# Shaping a helical minibinder against PduM

The target was PduM from Lactobacillaceae, a protein associated with the bacterial microcompartment for propanediol utilization. Its site comprised the hydrophobic face of the N-terminal helix, a more polar neighboring helix, and a further helix with adjoining loops that presented aliphatic and aromatic side chains.

Target sequence: MDHLIEQVLTKIRQREHQSFEVDYLDKTLPPDDQVFTDFANVSINNVTINLLIDLYRVDTANDWVHWLLQGISFQVNFTFNISQYMVNFIPKKMLLNWPVKFVVDKGRPVVTFNRKTVSRSDVAALPDKAVLVVTTAQHLTTEATEVSRLKQITIQIRTDEDCIWQK

Starting binder, 89 residues: NEKSKEKKKEEFKEFADFMEKLLEKAKKGKDNEEGLRILFLMFLFLVQFEEDFDEEEKKLLKKLKEKMKEVGKGMGSDPFLSFFEMFFN

Backbone model:
Amino acid sequence: MDHLIEQVLTKIRQREHQSFEVDYLDKTLPPDDQVFTDFANVSINNVTINLLIDLYRVDTANDWVHWLLQGISFQVNFTFNISQYMVNFIPKKMLLNWPVKFVVDKGRPVVTFNRKTVSRSDVAALPDKAVLVVTTAQHLTTEATEVSRLKQITIQIRTDEDCIWQK
Amino acid sequence: NEKSKEKKKEEFKEFADFMEKLLEKAKKGKDNEEGLRILFLMFLFLVQFEEDFDEEEKKLLKKLKEKMKEVGKGMGSDPFLSFFEMFFN
């Protein structure tokens, strides 16, 4: 038993820095769930709006949704690589509260805040080249806007708090 | 040999009892979410060796699984632990 427990802890530590990448293809099966024991970090390319809708609704009849939720239970750090045109279709609650990361161009994280005023310190803490989603009910201070320019952060304005398909 | 197998079975039972006690303690308290994440992950990895377990050990794993489902429900603020129930029936 000490040997088994030590093996489990060693495998958990080893997978922490391991990364797996897969392309989403509609009407295909996801990878084997052994991926989740070998890799703590999983990137999914070509994520579509329909996959996000099914995931947000927790529609486990979609095999990819079932697989993704299993990976979340294994505490896998998922990164969804999306098209820039999908940014405004991501539910704000998914950006804020779900344990998944969205990126455009395979490196530019999509982020948002749940505050009316986005301050300089808020923006300074963001990664360079991030995509910051704001609604028309939010505003950046003058200093926050200047810092966003210096960090090459794209300000993506959304007219509604929720996506149209959430209403 | 038989002494080695019996010792391993006793060590597994002691480990399972320890996990159960920690889960019961966590069910009553709401701190130490990071420790619970480690316990949940260890459980999921241990299940991968289920075919190597005898029937008594499998019963202990099933009992632990049910307790982990209950604790996960109480951790609604933790984004990983709250998803655990959805995947273990």

All structures and binding outcomes described here were computed from models of the complex, and none was measured.

In the starting model, binder helix 1 touched the target's N-terminal end. Helix 2 laid Leu41, Met42, Phe45, Leu46 and Phe49 along a surface that included target Leu4, Val8, Ile12 and Phe74. Helix 4 brought Phe80, Phe83 and Phe87 to a second patch around target Leu69, Ile72, Trp98 and Pro99. Each variant was made from, and compared with, the best design so far, called the parent sequence.

## The edges of the site

The variant E11D+E50V ranked better than the starting design. Binder Glu11, in helix 1, had only grazed target Asp2, whereas the shorter Asp11 rested against target Leu4. Binder Gln48 also gained contact with target Phe74. Position 50, in a binder loop, made no lasting contact as either glutamate or valine, and the gain could not be assigned to one substitution. Both were carried forward.

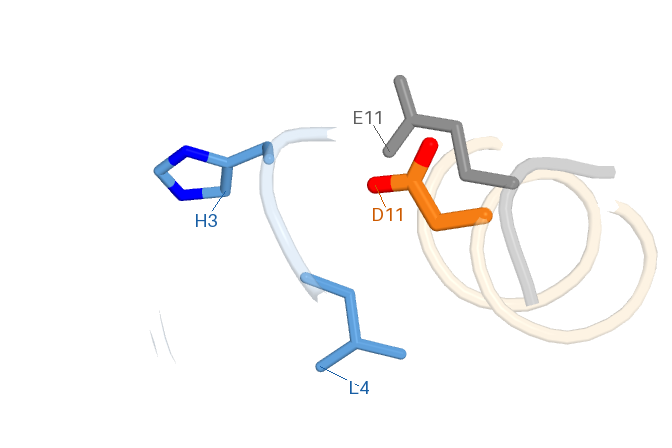
E11D is shown near target His3 and Leu4, with the earlier binder overlaid on the new pose, the old side chain in gray, the new one in orange and target residues in blue. Throughout, dashed lines are the polar contacts of just the one model drawn; a bond that most other predictions lack is treated as absent in the text.

With L46M+M86V, predicted affinity was essentially unchanged. Methionine at binder position 46 met target Leu4 as leucine had. In helix 4, the shorter Val86 scarcely reached target Val58, against which Met86 had packed. Binder Phe18 gained target Ile5 while Gln48 lost target Phe74, so small gains and losses may have canceled. The parent sequence was retained.

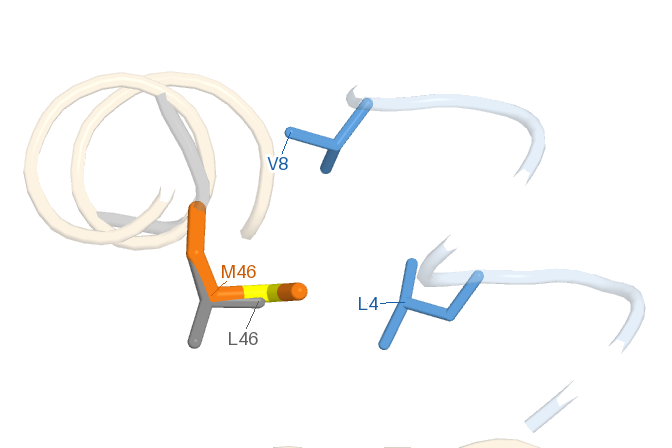
L46M is shown beside target Leu4 and Val8.

## Helix 2 and the target's N-terminal helix

K3L+F40V+M42R ranked far worse. The complex could not be modeled with confidence, so only the old contacts offered an explanation. Binder Lys3 and Phe40 had no stable partners on the target, but Met42 had lain against target Val8 and Leu9. A charged arginine on that nonpolar surface was the likeliest cause, and the variant was discarded.

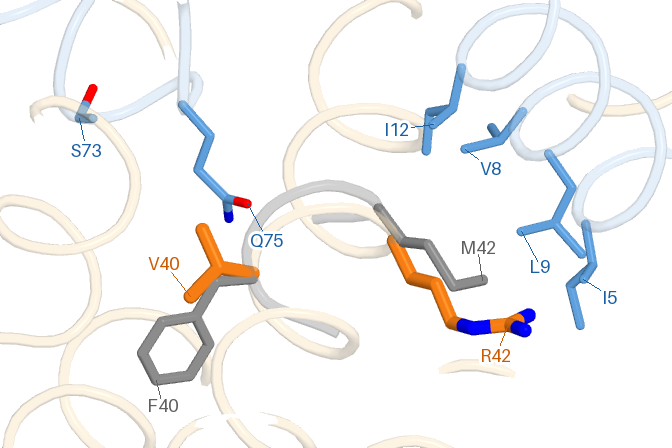
M42R and F40V are overlaid on the parent pose, with target Ile5, Val8, Leu9, Ile12, Ser73 and Gln75.

Predicted affinity fell sharply for E14K+M42R+F87A, which also yielded no reliable binding geometry. Binder Glu14 had made no steady contact, while Phe87 had covered target His66, Leu69, Gln70 and Ser73, a span beyond the reach of alanine. The recurrence of M42R added to the suspicion against it, although losing the ring could also have contributed. The parent sequence stood.

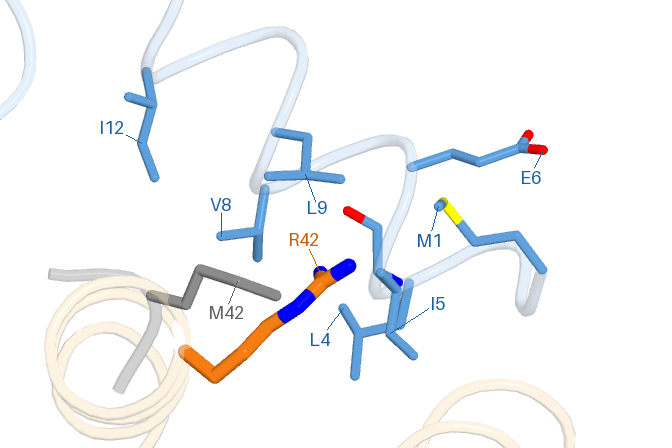
M42R is overlaid on the parent pose among target residues including Ile5, Val8, Leu9 and Ile12.

## Helix 4 and the patch around target Trp98

E14A+R37K+M42A+F83H came out far behind in the prediction and was set aside. Its placement on the target was uncertain. In the parent sequence, binder Arg37 had formed a backbone hydrogen bond to target Gln75, and Phe83 had nestled among target Leu69, Ile72, Trp98 and Pro99. Truncating Met42 while putting a smaller, polar ring at position 83 plausibly weakened both hydrophobic patches at once.

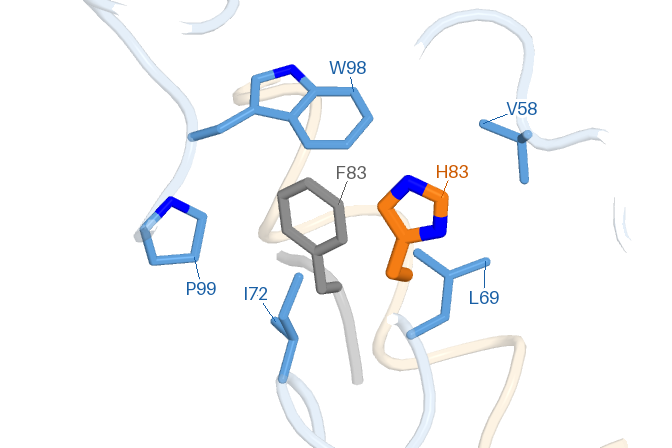
F83H is overlaid on the parent pose near target Val58, Leu69, Ile72, Trp98 and Pro99.

The variant L44M+F80M+F83V+F87A was inferior by the score. Binder Met44 preserved leucine's contacts with target Ser73 and Phe74, but each replacement in helix 4 covered less of the target. Met80 lost target Ile72, Val83 lost Trp98 and Pro99, and Ala87 kept only Leu69. Binder Asp11 and Pro79 also lost contacts, although Phe84 reached target Ser73. Removing these rings together probably sacrificed too much buried surface, and none of the substitutions was kept.

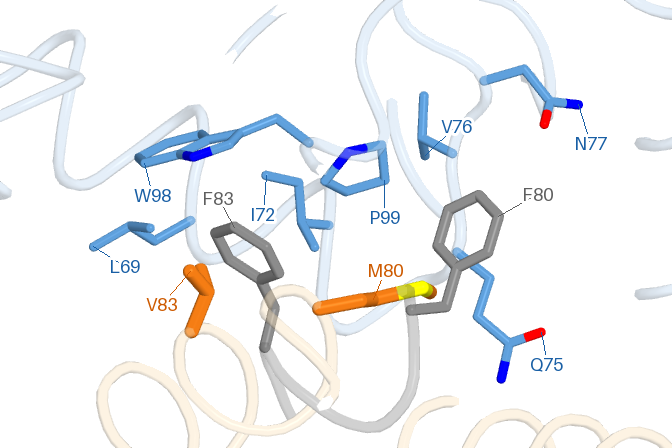
F80M and F83V are shown with target residues including Leu69, Ile72, Gln75, Trp98 and Pro99.

## The surface around target Phe74 and Gln75

I38R+F40V+L44Q was expected to be a stronger binder and became the parent sequence. Binder Gln44 occupied leucine's place against target Ser73 and Phe74, a partly polar surface that could reasonably accommodate an amide. Val40 now brushed target Gln75, and position 38 still had no steady partner. In helix 1, Phe15 gained target Leu4 and Val8, and Phe18 gained Ile5, so the benefit may have come from a shift in how the binder sat. The tolerance of F40V here also pointed back to M42R in the earlier variant that contained both.

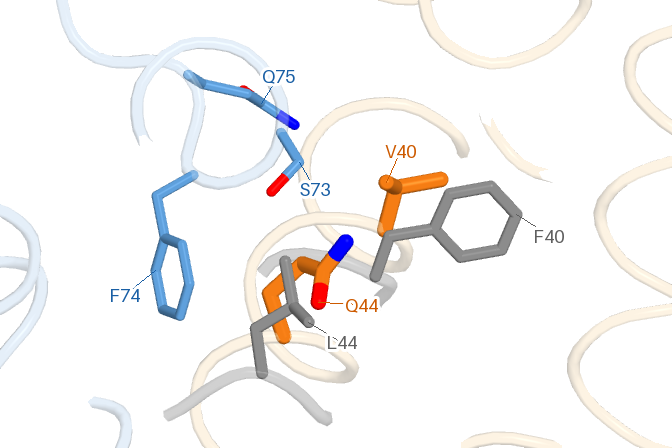
L44Q and F40V are shown beside target Ser73, Phe74 and Gln75.

For L41R+F80G, predicted affinity dropped steeply, and no dependable model of the complex emerged. Binder Leu41 had bridged target Ile12, Phe74 and Gln75, while Phe80 had contacted target Ile72, Gln75, Val76 and Pro99. Arginine would bring charge into a largely nonpolar junction, and glycine would remove a ring and tend to destabilize helix 4. Either could explain the result, and neither was retained.

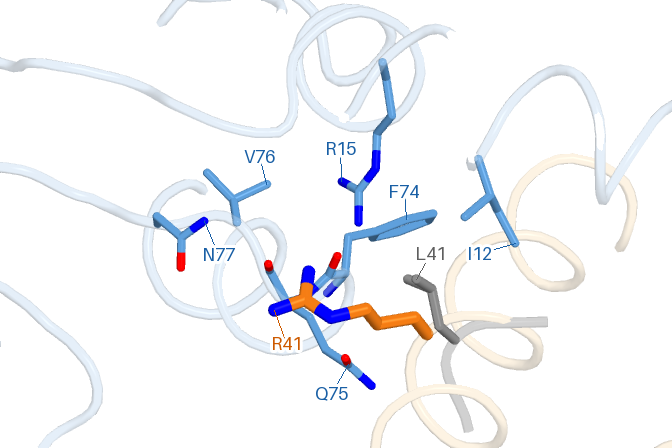
L41R is overlaid on the parent pose near target residues including Ile12, Arg15, Phe74 and Gln75.

## The aromatic side chains of helices 2 and 4

E14H+P79A+F80Y+F83Y ranked far below the parent sequence and was dropped. Binder His14 kept glutamate's contact with target Met1, but Ala79 gave up target Pro99 and only skimmed Asn97. Tyr80 lost target Val76 and Pro99. Tyr83 formed a hydrogen bond to target Trp98 yet lost Leu69 and Ile72. The added hydroxyl groups may have suited this hydrophobic patch poorly, with the new bond failing to repay the lost packing.

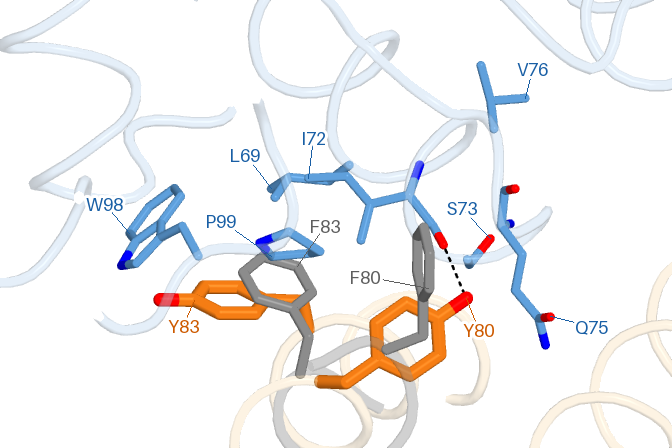
F80Y and F83Y are shown among target residues including Leu69, Ile72, Val76, Trp98 and Pro99.

F49I+P79L+F83V came out about level in the prediction, leaving the parent sequence in place. Binder Ile49 kept target Val8 but lost Gln7 and Lys11. Val83 withdrew from target Trp98 and Pro99 to lie against Leu69, Ile72 and Ser73, while Leu79 added Trp98 to its position's contact with Pro99. Among other shifts, binder Gln48 gained a hydrogen bond to target Asp33, and Phe45 lost target Val8. Phe83 was therefore replaceable in this setting, perhaps because Leu79 covered the vacated surface.

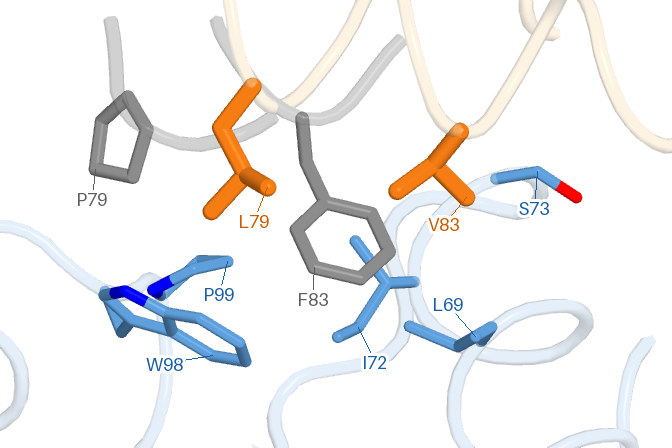
F83V and P79L are shown with target Leu69, Ile72, Ser73, Trp98 and Pro99, with the earlier binder overlaid on the new pose.

The combination R37V+Q44N+F83Y was markedly inferior by the score and was not kept. Binder Val37 still touched target Gln75 but lacked the backbone hydrogen bond, while Asn44 gained hydrogen bonds to target Ser73. Tyr83 retained only target Ile72, and binder Pro79 and Phe80 both lost target Pro99. Tyrosine at position 83 had again accompanied poorer packing of helix 4, although it was never tested alone.

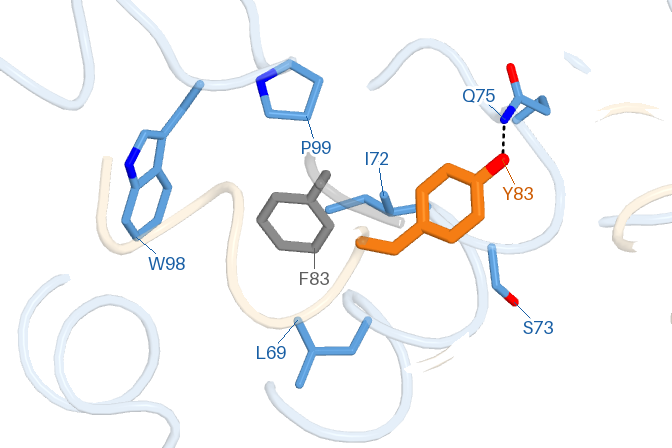
F83Y is shown with target Leu69, Ile72, Ser73, Gln75, Trp98 and Pro99.

M42W+F45Q+F83V+F87W was expected to be a much weaker binder, and it could not be placed reliably on the target. Binder Phe45 had spanned target Val8, Lys11, Ile12, Arg15, Thr37 and Phe74, so glutamine would have made a central position polar. Tryptophan may also have been too bulky for the place Met42 held against target Val8 and Leu9. The accompanying changes in helix 4 prevented a firm attribution, and the parent sequence was retained.

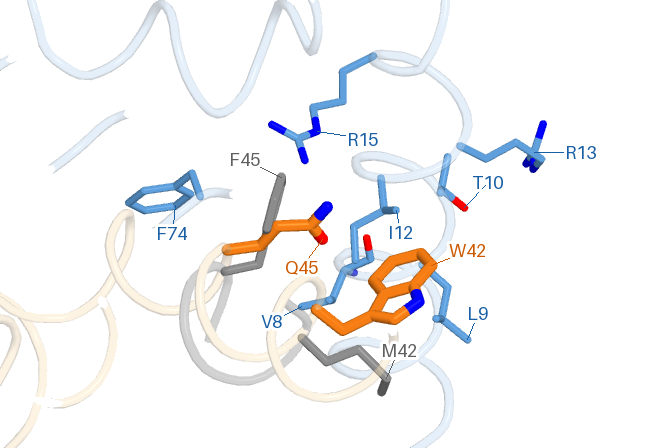
F45Q and M42W are overlaid on the parent pose near target residues including Val8, Leu9, Ile12, Arg15 and Phe74.

## The region from target Asp33 to the N-terminal helix

Predicted affinity rose with Q48R+F49I+P79L+M86V. Binder Gln48 had touched target Thr37 and Phe74, whereas Arg48 kept Thr37 and formed a salt bridge with Asp33. Ile49 held target Val8 and Lys11, Leu79 shifted from Pro99 to Asn97 and Trp98, and Val86 met His66, Leu69 and Gln70, where Met86 had by now lacked a steady contact. Binder Val50 and Phe84 also engaged the target, although Met42, Gln44 and Phe45 lost some packing.

The other substitutions had all appeared in neutral variants, which made the charge pair an attractive explanation without isolating it. The whole set entered the parent sequence.

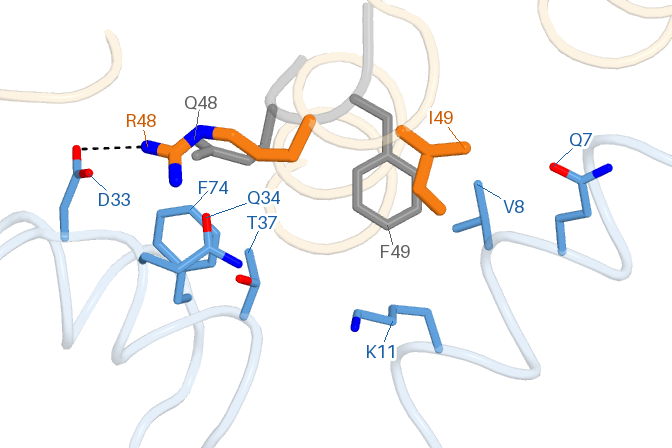
F49I and Q48R are shown with target Gln7, Val8, Lys11, Asp33, Gln34, Thr37 and Phe74.

D11E+F12I+F18W+F45I came out ahead in the prediction and was adopted. The restored binder Glu11 reached target His3 as well as Leu4 and hydrogen-bonded to the Leu4 backbone, suggesting that aspartate held no general advantage there. Position 12 remained marginal, while the larger Trp18 extended from target Ile5 to Leu9. Ile45 exchanged target Arg15 for Val8 and kept phenylalanine's other partners, so this central position apparently did not require a ring. Binder Glu34 and Gln44 gained hydrogen bonds to target Gln75 and Ser73, respectively, as Arg37 lost its backbone bond to Gln75. No single substitution could be credited.

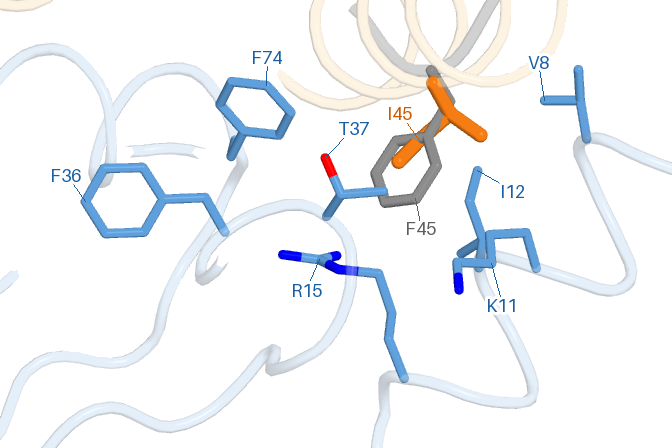
F45I is shown among target Val8, Lys11, Ile12, Arg15, Phe36, Thr37 and Phe74.

E11I+R48K ranked worse and was discarded. Binder Ile11 still touched target Leu4 but lost His3 and the hydrogen bond to the Leu4 backbone. Lys48 preserved the salt bridge with target Asp33 but lacked arginine's hydrogen bond to Gln34, and binder Trp18 lost target Leu9. The polar losses offered a plausible explanation, since an isoleucine side chain cannot accept a hydrogen bond and lysine bridges neighboring partners less readily than arginine's broad guanidinium group.

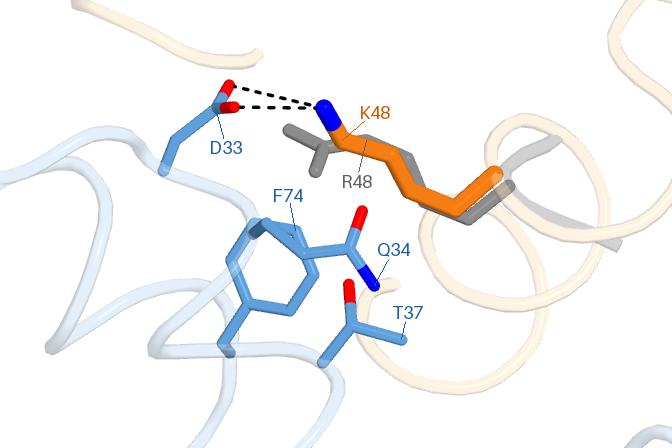
R48K is shown beside target Asp33, Gln34, Thr37 and Phe74.

## The interface as a whole

The best design was the variant produced by D11E+F12I+F18W+F45I. It ranked far better than the starting binder, and its interface was predicted with confidence. With position 11 back to glutamate, it differed from the start by F12I+F18W+I38R+F40V+L44Q+F45I+Q48R+F49I+E50V+P79L+M86V.

Final sequence: NEKSKEKKKEEIKEFADWMEKLLEKAKKGKDNEEGLRRLVLMFQILVRIVEDFDEEEKKLLKKLKEKMKEVGKGMGSDLFLSFFEVFFN

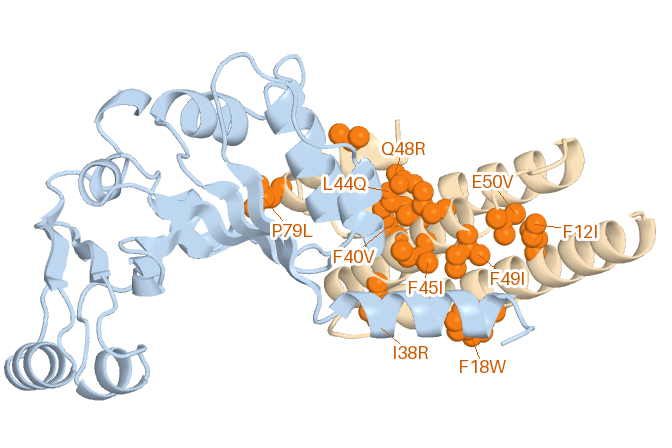
The final complex is shown with the target in pale blue, the binder in pale orange and side chains that differ from the start as orange spheres.

The predictions favored a hydrophobic stripe on binder helix 2, formed by Leu41, Met42, Ile45, Leu46 and Ile49, against target Leu4, Val8, Ile12 and Phe74. Binder Phe15 and Trp18 extended this cover over target Ile5 and Leu9. On helix 4, nonpolar Leu79, Phe83 and Val86 served the patch around target Leu69, Ile72, Trp98 and Pro99. Polar residues were favored where they had specific partners: binder Glu11 at the backbone of target Leu4, Gln44 at target Ser73, and Arg48 at target Asp33 and Gln34.

Because substitutions always came in groups, the cautions remained inferences. Every variant that replaced binder Met42, whether with a charged, small or bulky residue, ranked far worse. The predictions also disfavored variants with charge at position 41, a polar residue at 45, or histidine or tyrosine at 83. Variants replacing Phe80 or Phe87 always fell behind, although neither residue held a steady contact in the final model. Overall, the models favored preserving both hydrophobic patches and adding polar interactions around them.